Substitutions in a minibinder against ribosomal protein bL25

The target is large ribosomal subunit protein bL25 from the FCB group of bacteria.

Target sequence: MNEVSLTARKREETGKKIAKAFRREGRLPAVIYGGGEEPTPLTLDHREFETFLRKHRGESVVINLEVEGGEAKKALLRDIQRDYIKNSVIHADFQQILMTDRITTTVSLVLTGDPVGVKRDGGVLEQALREVEIQCLASEIPEHLEVDVADMIIGETLHISDLTFENVDITTDGGVSVVSVLAPMAEEVVEEEEEGLEQEEPEIIGRGQDDEEEAEEEAE

Starting binder, 63 residues: SDDDELDEEYELYMSMFQRMKRRIERYPPDFSPEQRRRLEEWIEREEEEVYEEYERERRRRRQ

Modelled complex:
Amino acid sequence: MNEVSLTARKREETGKKIAKAFRREGRLPAVIYGGGEEPTPLTLDHREFETFLRKHRGESVVINLEVEGGEAKKALLRDIQRDYIKNSVIHADFQQILMTDRITTTVSLVLTGDPVGVKRDGGVLEQALREVEIQCLASEIPEHLEVDVADMIIGETLHISDLTFENVDITTDGGVSVVSVLAPMAEEVVEEEEEGLEQEEPEIIGRGQDDEEEAEEEAE
Amino acid sequence: SDDDELDEEYELYMSMFQRMKRRIERYPPDFSPEQRRRLEEWIEREEEEVYEEYERERRRRRQ
């Protein structure tokens, strides 16, 4: 179980000009919703939140929001807004959860092991799916899911339906391919365009070439 | 400029509210009907307040 604490304060003053003033003071405007109360505006320490994001990039974590003057609330970080130029966070929203709730979230797939088809037979390991959508109890959200590929041979493909993890239900379609070991092409020489191959994951490109939005950014 | 910043702030909030609405639609089991209604009503109130604040500041600044 993957849990992180953050400190928050309720925002006593309303009005959107006040949110801008908080950002100038190194505070991050936020809101928490989804509990038994009306959505509640909050502020967090901006530096603390940025550090949290950096440390947990690509992880699903339950956040223990310690609201000053109140009780801590468990939440999931559901969205952030960033300044389009500075790439700094300017707002965050949290969905309150109970640890006994079943929730839907996305987690990473991590491959483990060295496939026999690669190390002995010269094959190429291709991971087609790097994240899956799951449903599980909030108390049992895994940081990531591990897929053991050690016994894979050339020509073998694992699909979602081949995977079973304790305490999670994968909601991604069972026929989707996760990982394959491909035969190398004998004397394959590719001297120019591979555009089609490299665009198989157009929307997941968090690999440093775009902003934090999944859309390819080229416009602002 | 201060005019651009005011417009950017307004667009930020409107985008945020739109994303909240889409999340309600994408994860319906994660919200009870009462939680959904409460959030939707809050969003509507906030959209109106943000618009009024934006218009007030734009008129004051415009001259």

All structures and outcomes here come from computing and comparing predicted interfaces, and none is measured.

The first design changes Tyr13 to Phe in the binder's first helix, and predicted binding is on a par with the starting sequence, which serves as the reference. Tyr13 only grazes target Ala19, and Phe13 makes no lasting contact, so the hydroxyl appears to contribute little here. Tyr13 stays.

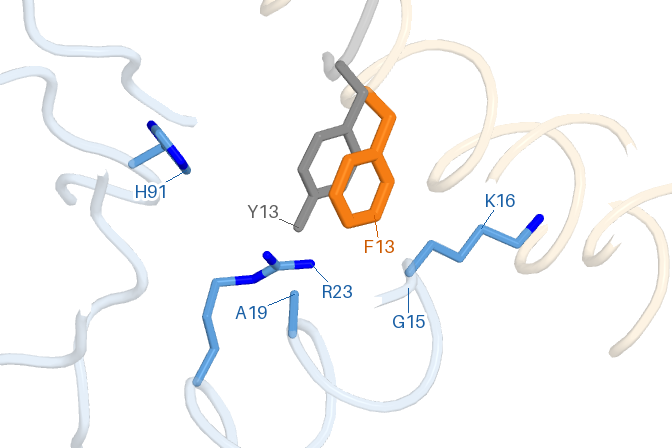
Tyr13 to Phe, with the old side chain in gray, the new one in orange, and target residues including Ala19, Arg23 and His91 in blue. Throughout, dashed lines are the polar contacts of just the one model drawn; the discussion ignores those that don't recur across predictions.

Carrying Glu5 to Gln, near the start of the first helix, the binder is predicted to bind about as well as the reference. Glu5 has no stable partner on the target, and the neutral amide merely brushes target Arg24. Little is lost or made, and the substitution is set aside.

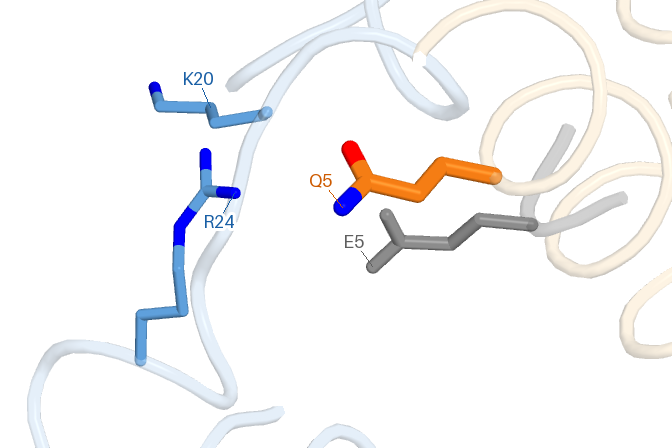
Glu5 to Gln, with target Lys20 and Arg24.

With Glu9 to Gln in the first helix and Gln35 to His in the second, interaction with the target is expected to be disfavoured. In the reference, Glu9 forms a salt bridge with target Arg23, while Gln35 rests against target Gly34 and hydrogen-bonds to its backbone. The variant cannot be placed reliably on the target, so its contacts are unknown. Either the lost charge or the less flexible ring could be responsible, and neither substitution is kept.

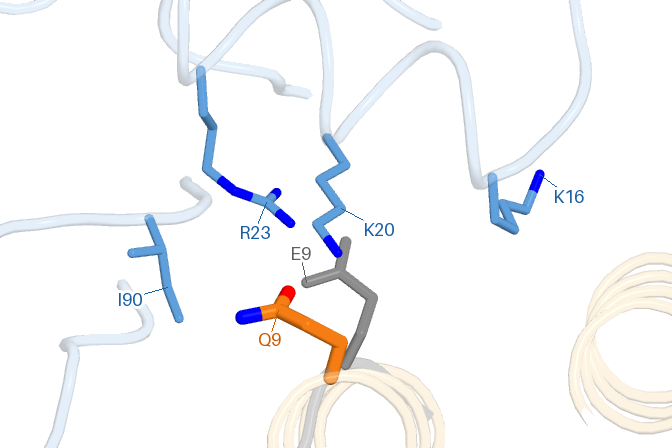
Glu9 to Gln, laid onto the reference pose, with target Lys16, Lys20, Arg23 and Ile90.

Prediction places Leu12 to His, combined with Phe31 to Asn, level with the reference. Leu12, in the first helix, lies against target Gln81 and Ile90; histidine keeps the Ile90 contact and makes a backbone hydrogen bond with Gln81. In the binder's loop, Phe31 meets target Tyr33 and Gln95, whereas asparagine holds neither. Elsewhere, binder Pro29 reaches target Tyr33 and binder Arg23 pairs with target Asp79, while binder Asp30 loses its salt bridge to target Arg78. These changes may offset one another, and the reference stands.

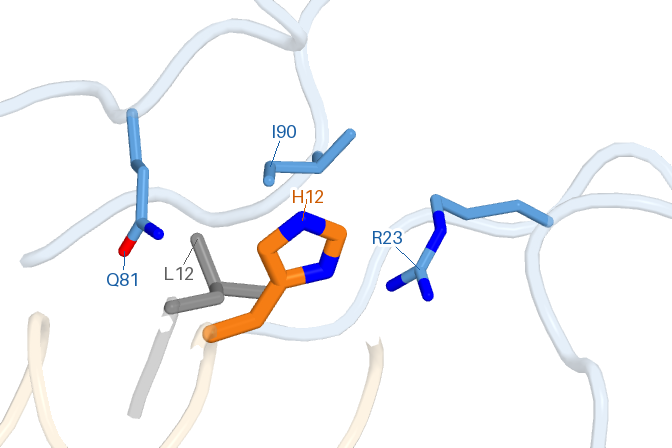
Leu12 to His, with target Arg23, Gln81 and Ile90.

Glu9 to Asp together with Arg26 to Lys, both in the first helix, leaves modelled affinity about where it was. The shorter Asp9 gives up the salt bridge to target Arg23 and only skims target Ile18 and Phe22. Lys26 preserves the positive charge and the pairing with target Glu133, and binder Trp42 gains a hydrogen bond to the backbone of target Pro39. The bridge at position 9 seems dispensable in this combination. Neither substitution is carried forward.

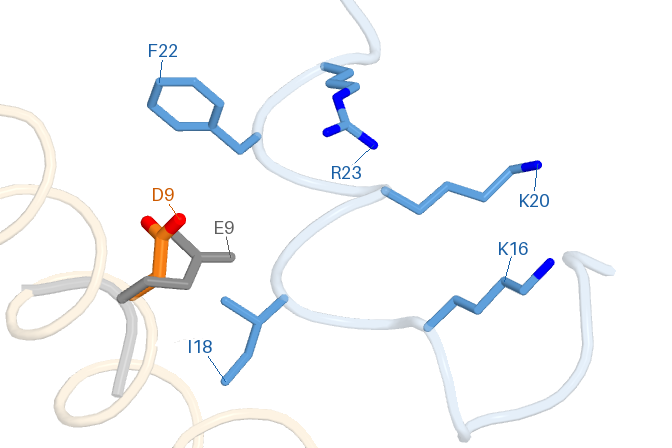
Glu9 to Asp, with target Ile18, Lys20, Phe22 and Arg23.

For Tyr27 to Ser, in the binder's loop, the computed result is parity with the reference. The tyrosine ring leans on target Thr104, and the small serine has no persistent contact. Binder Leu12 and Met16 pick up contacts with target Asp83 and Gln81 respectively, which may compensate. Tyr27 is retained.

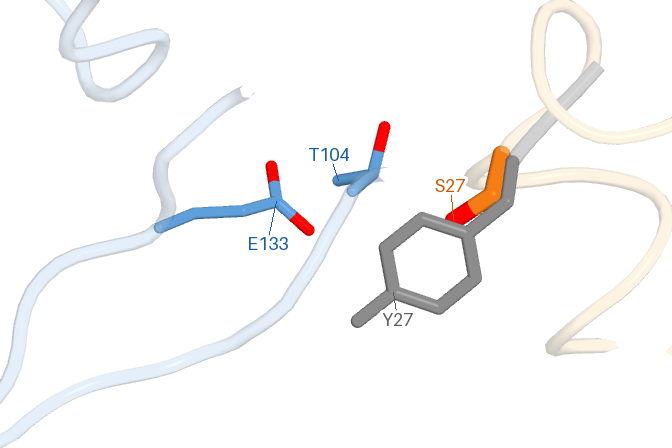
Tyr27 to Ser, with target Thr104 and Glu133.

Carrying Leu12 to Tyr and, in the second helix, Val50 to Phe, the design is predicted to be a weaker binder than the reference. Leu12 sits against target Gln81 and Ile90, and Val50 has no regular partner. No dependable bound arrangement emerges for the variant, so contacts cannot explain the loss. Crowding by one of the larger rings is possible, but the two are not tested separately, and both are dropped.

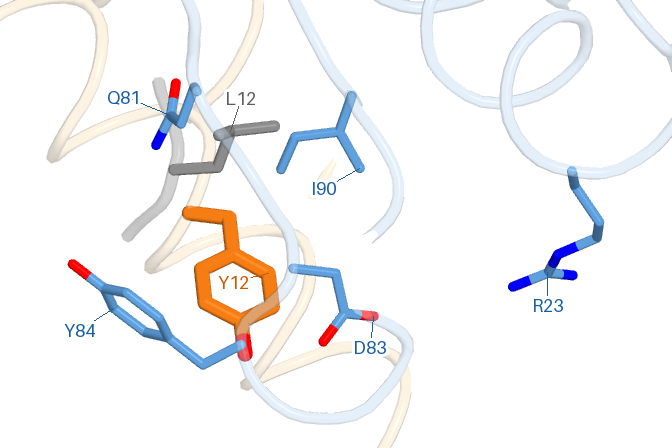
Leu12 to Tyr, with target Gln81, Asp83, Tyr84 and Ile90.

With Gln35 to Asp, interaction with the target is expected to be favoured. Glutamine hydrogen-bonds to the backbone of target Gly34; aspartate still rests on that residue but bonds to the backbone of target Gly35 and Gly36. Glycines leave their backbone NH groups accessible, and a short carboxylate plausibly suits them well. Nearby, binder Arg38 gains contact with target Gly36 and a salt bridge with target Glu38. This design becomes the reference.

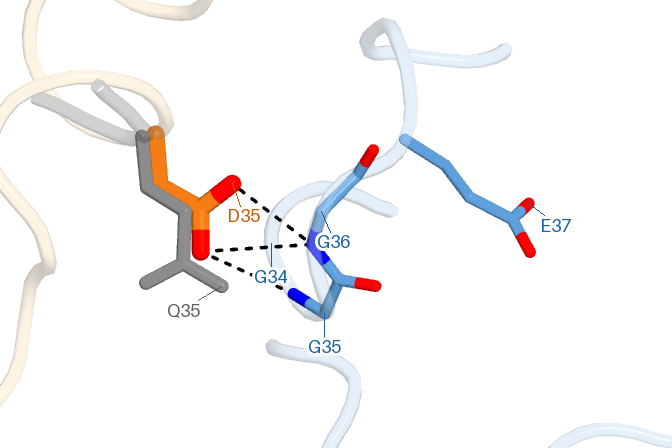
Gln35 to Asp, with target Gly34, Gly35, Gly36 and Glu37.

Prediction places Glu53 to Asp, in the second helix, above the reference. Glu53 lies along target Gly15, Lys16 and Lys17. Asp53 stays against Lys17 and hydrogen-bonds to the backbone of target Lys17 and Ile18. Since the charge is unchanged, the likely benefit is geometric, with one less methylene setting the carboxylate where the backbone can engage it. The reference now carries Asp35 and Asp53.

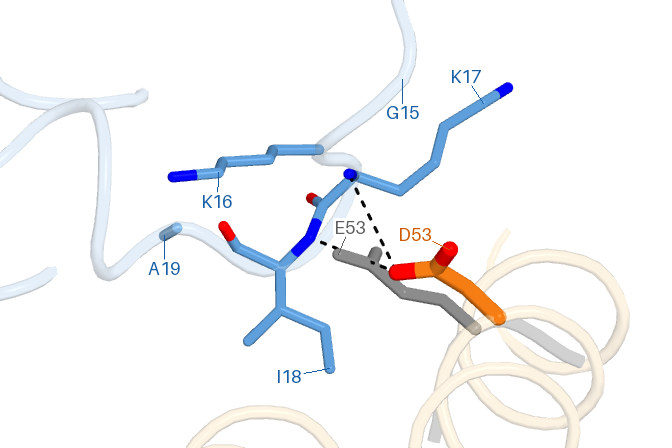
Glu53 to Asp, with target Gly15, Lys16, Lys17 and Ile18.

Arg23 to Lys, in the binder's first helix, renders predicted binding neither stronger nor weaker. The arginine hydrogen-bonds to target Tyr33, lies against target Arg78 and bridges to target Asp79 and Asp93. Lysine keeps only Asp79 as a partner. One charge pair may be enough here, despite the richer network that arginine can form. The reference keeps its arginine.

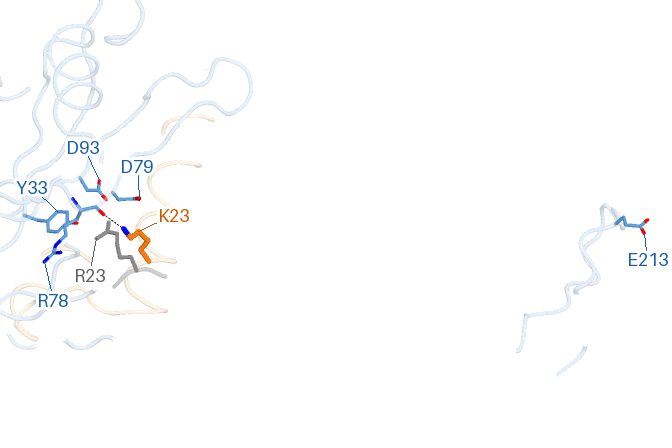
Arg23 to Lys, with target Tyr33, Arg78, Asp79 and Asp93.

Asp35 to Gln restores the starting residue with Asp53 now present, and the result is a large loss in predicted binding. The hydrogen bonds to target Gly35 and Gly36 give way to a bond with the Gly34 backbone, and the binder shifts on the target. Binder Arg23 loses its links to target Tyr33, Asp79 and Asp93 and sits near the like charge of target Arg78. This suggests that Asp35 helps position the binder as a whole, and it stays.

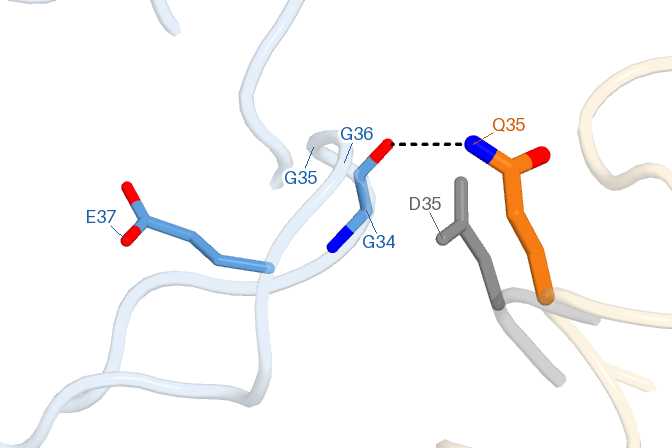
Asp35 to Gln, with target Gly34, Gly35, Gly36 and Glu37.

Carrying Arg26 to Lys alone, the binder is predicted to be no different in strength from the reference. Here Arg26 only grazes target Glu213 and Ala215, while Lys26 forms a salt bridge with target Glu133. Binder Arg23 meanwhile loses its bridge to target Asp79, so one charge pair may simply replace another. The substitution is not adopted.

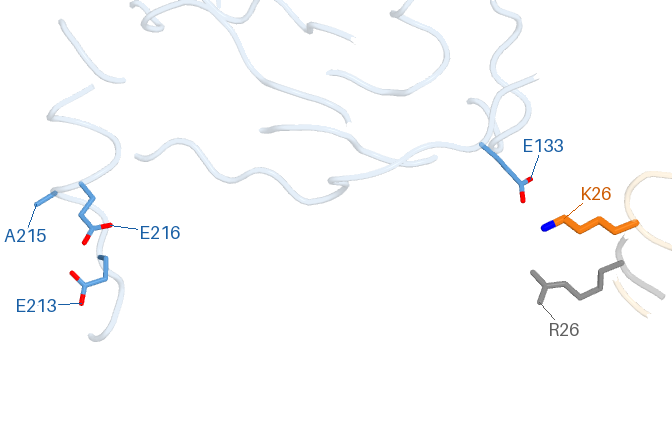
Arg26 to Lys, with target Glu133, Glu213, Ala215 and Glu216.

With Asp35 to Leu, the modelled interaction is disfavoured. Leucine touches target Tyr33 and Gly34, but its side chain cannot accept the hydrogen bonds that aspartate takes from target Gly35 and Gly36. Nonpolar contact appears to be a poor exchange beside this exposed backbone, and the reference is unchanged.

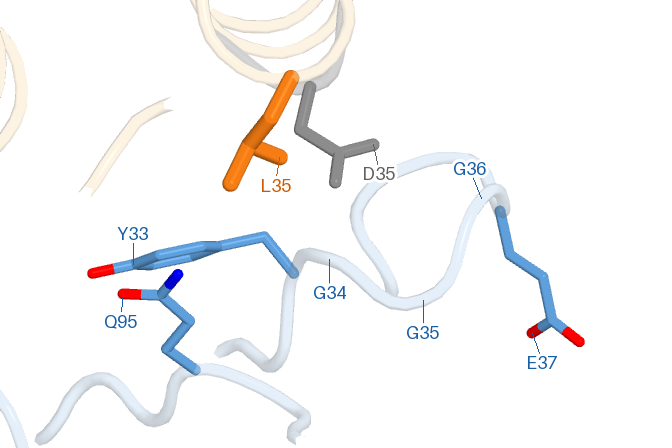
Asp35 to Leu, with target Tyr33, Gly34, Gly35 and Gly36.

Prediction places Asp35 to Tyr below the reference. Tyrosine lies against target Gly34 and Gly36 and hydrogen-bonds to the backbone of target Gly34 and Glu37, replacing aspartate's bonds to Gly35 and Gly36. Binder Arg38 no longer rests on target Gly36 or Glu38. Hydrogen bonding as such seems insufficient; size, charge and the particular backbone partners probably matter. Asp35 is retained.

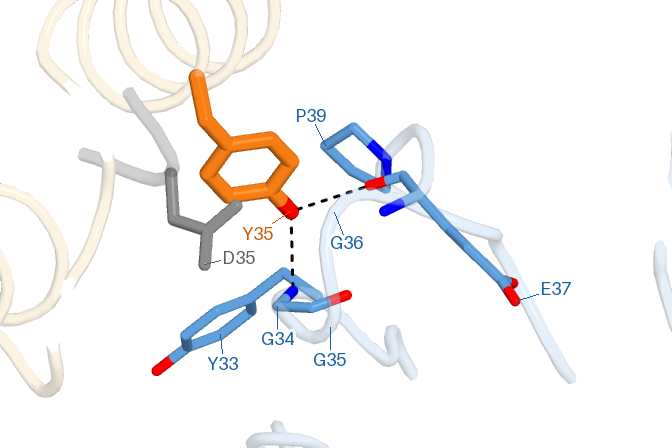
Asp35 to Tyr, with target Gly34, Gly35, Gly36 and Glu37.

Glu8 to Arg in the first helix, together with Val50 to Tyr in the second, renders predicted binding stronger. Neither original residue has a lasting contact with the target. Arg8 forms a salt bridge with target Asp83 and lies against target Ile85, while Tyr50 rests on target Lys17. Binder Tyr13 also engages target His91 and the Ile90 backbone, although binder Glu9 comes near the like charge of Asp83 and binder Arg23 loses its bridge to target Asp79. Both substitutions plausibly extend the interface, but neither can be credited alone. Both are kept.

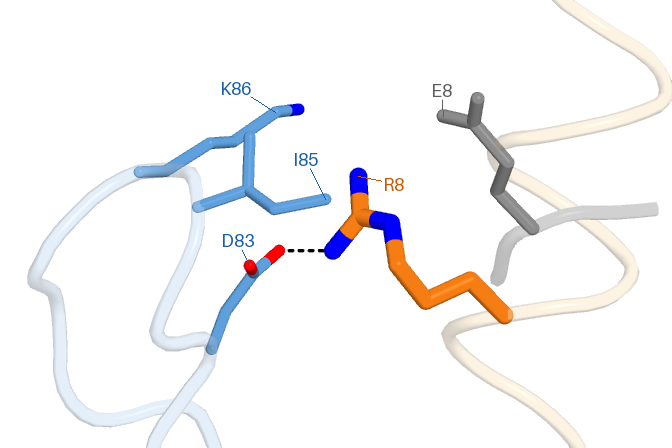
Glu8 to Arg, with target Asp83, Ile85 and Lys86.

The best design overall combines Glu8 to Arg, Gln35 to Asp, Val50 to Tyr and Glu53 to Asp. It is predicted to bind far better than the starting sequence, and its interface is modelled with confidence.

Final binder: SDDDELDREYELYMSMFQRMKRRIERYPPDFSPEDRRRLEEWIEREEEEYYEDYERERRRRRQ

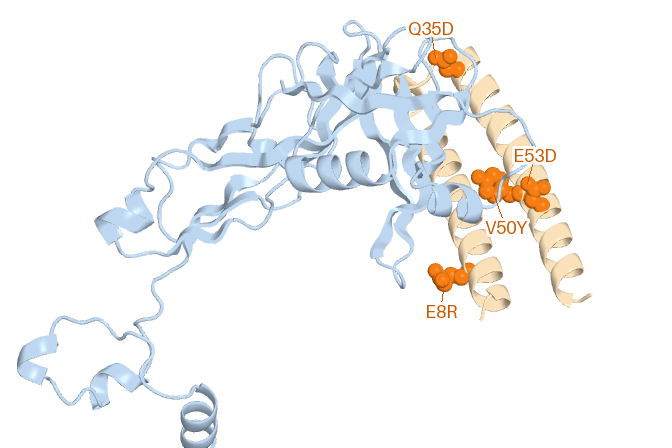
The final complex, with the target in pale blue, the binder in pale orange and the side chains that differ from the start as orange spheres.

The predictions favour short acidic side chains where this target exposes loop backbone. The clearest case is binder Asp35 against target Gly34 to Gly36, where glutamine, leucine and tyrosine all do worse. Binder position 53, beside target Lys17, likewise prefers aspartate to glutamate. Arginine at position 8, facing target Asp83, and tyrosine at position 50, against target Lys17, are favoured as a pair.

Much of the remaining modelled interface rests on nonpolar and aromatic side chains. Binder Leu12, Tyr13 and Met16 cover the area around target Ile90 and His91, while binder Phe31, Leu39 and Trp42 cover target Val31, Tyr33 and Pro39. Binder Arg19, Arg23 and Arg26 meet target Asp79, Asp93 and Glu133 respectively, and binder Asp30 pairs with target Arg78. Several of these positions are untested, but lysine serves about as well at 23 and 26, and serine is tolerated at 27 in the starting background.

The predictions argue most strongly against a longer, bulkier or nonpolar replacement for Asp35. They also disfavour two binder combinations, Gln9 with His35 and Tyr12 with Phe50, without showing which member of each pair is responsible.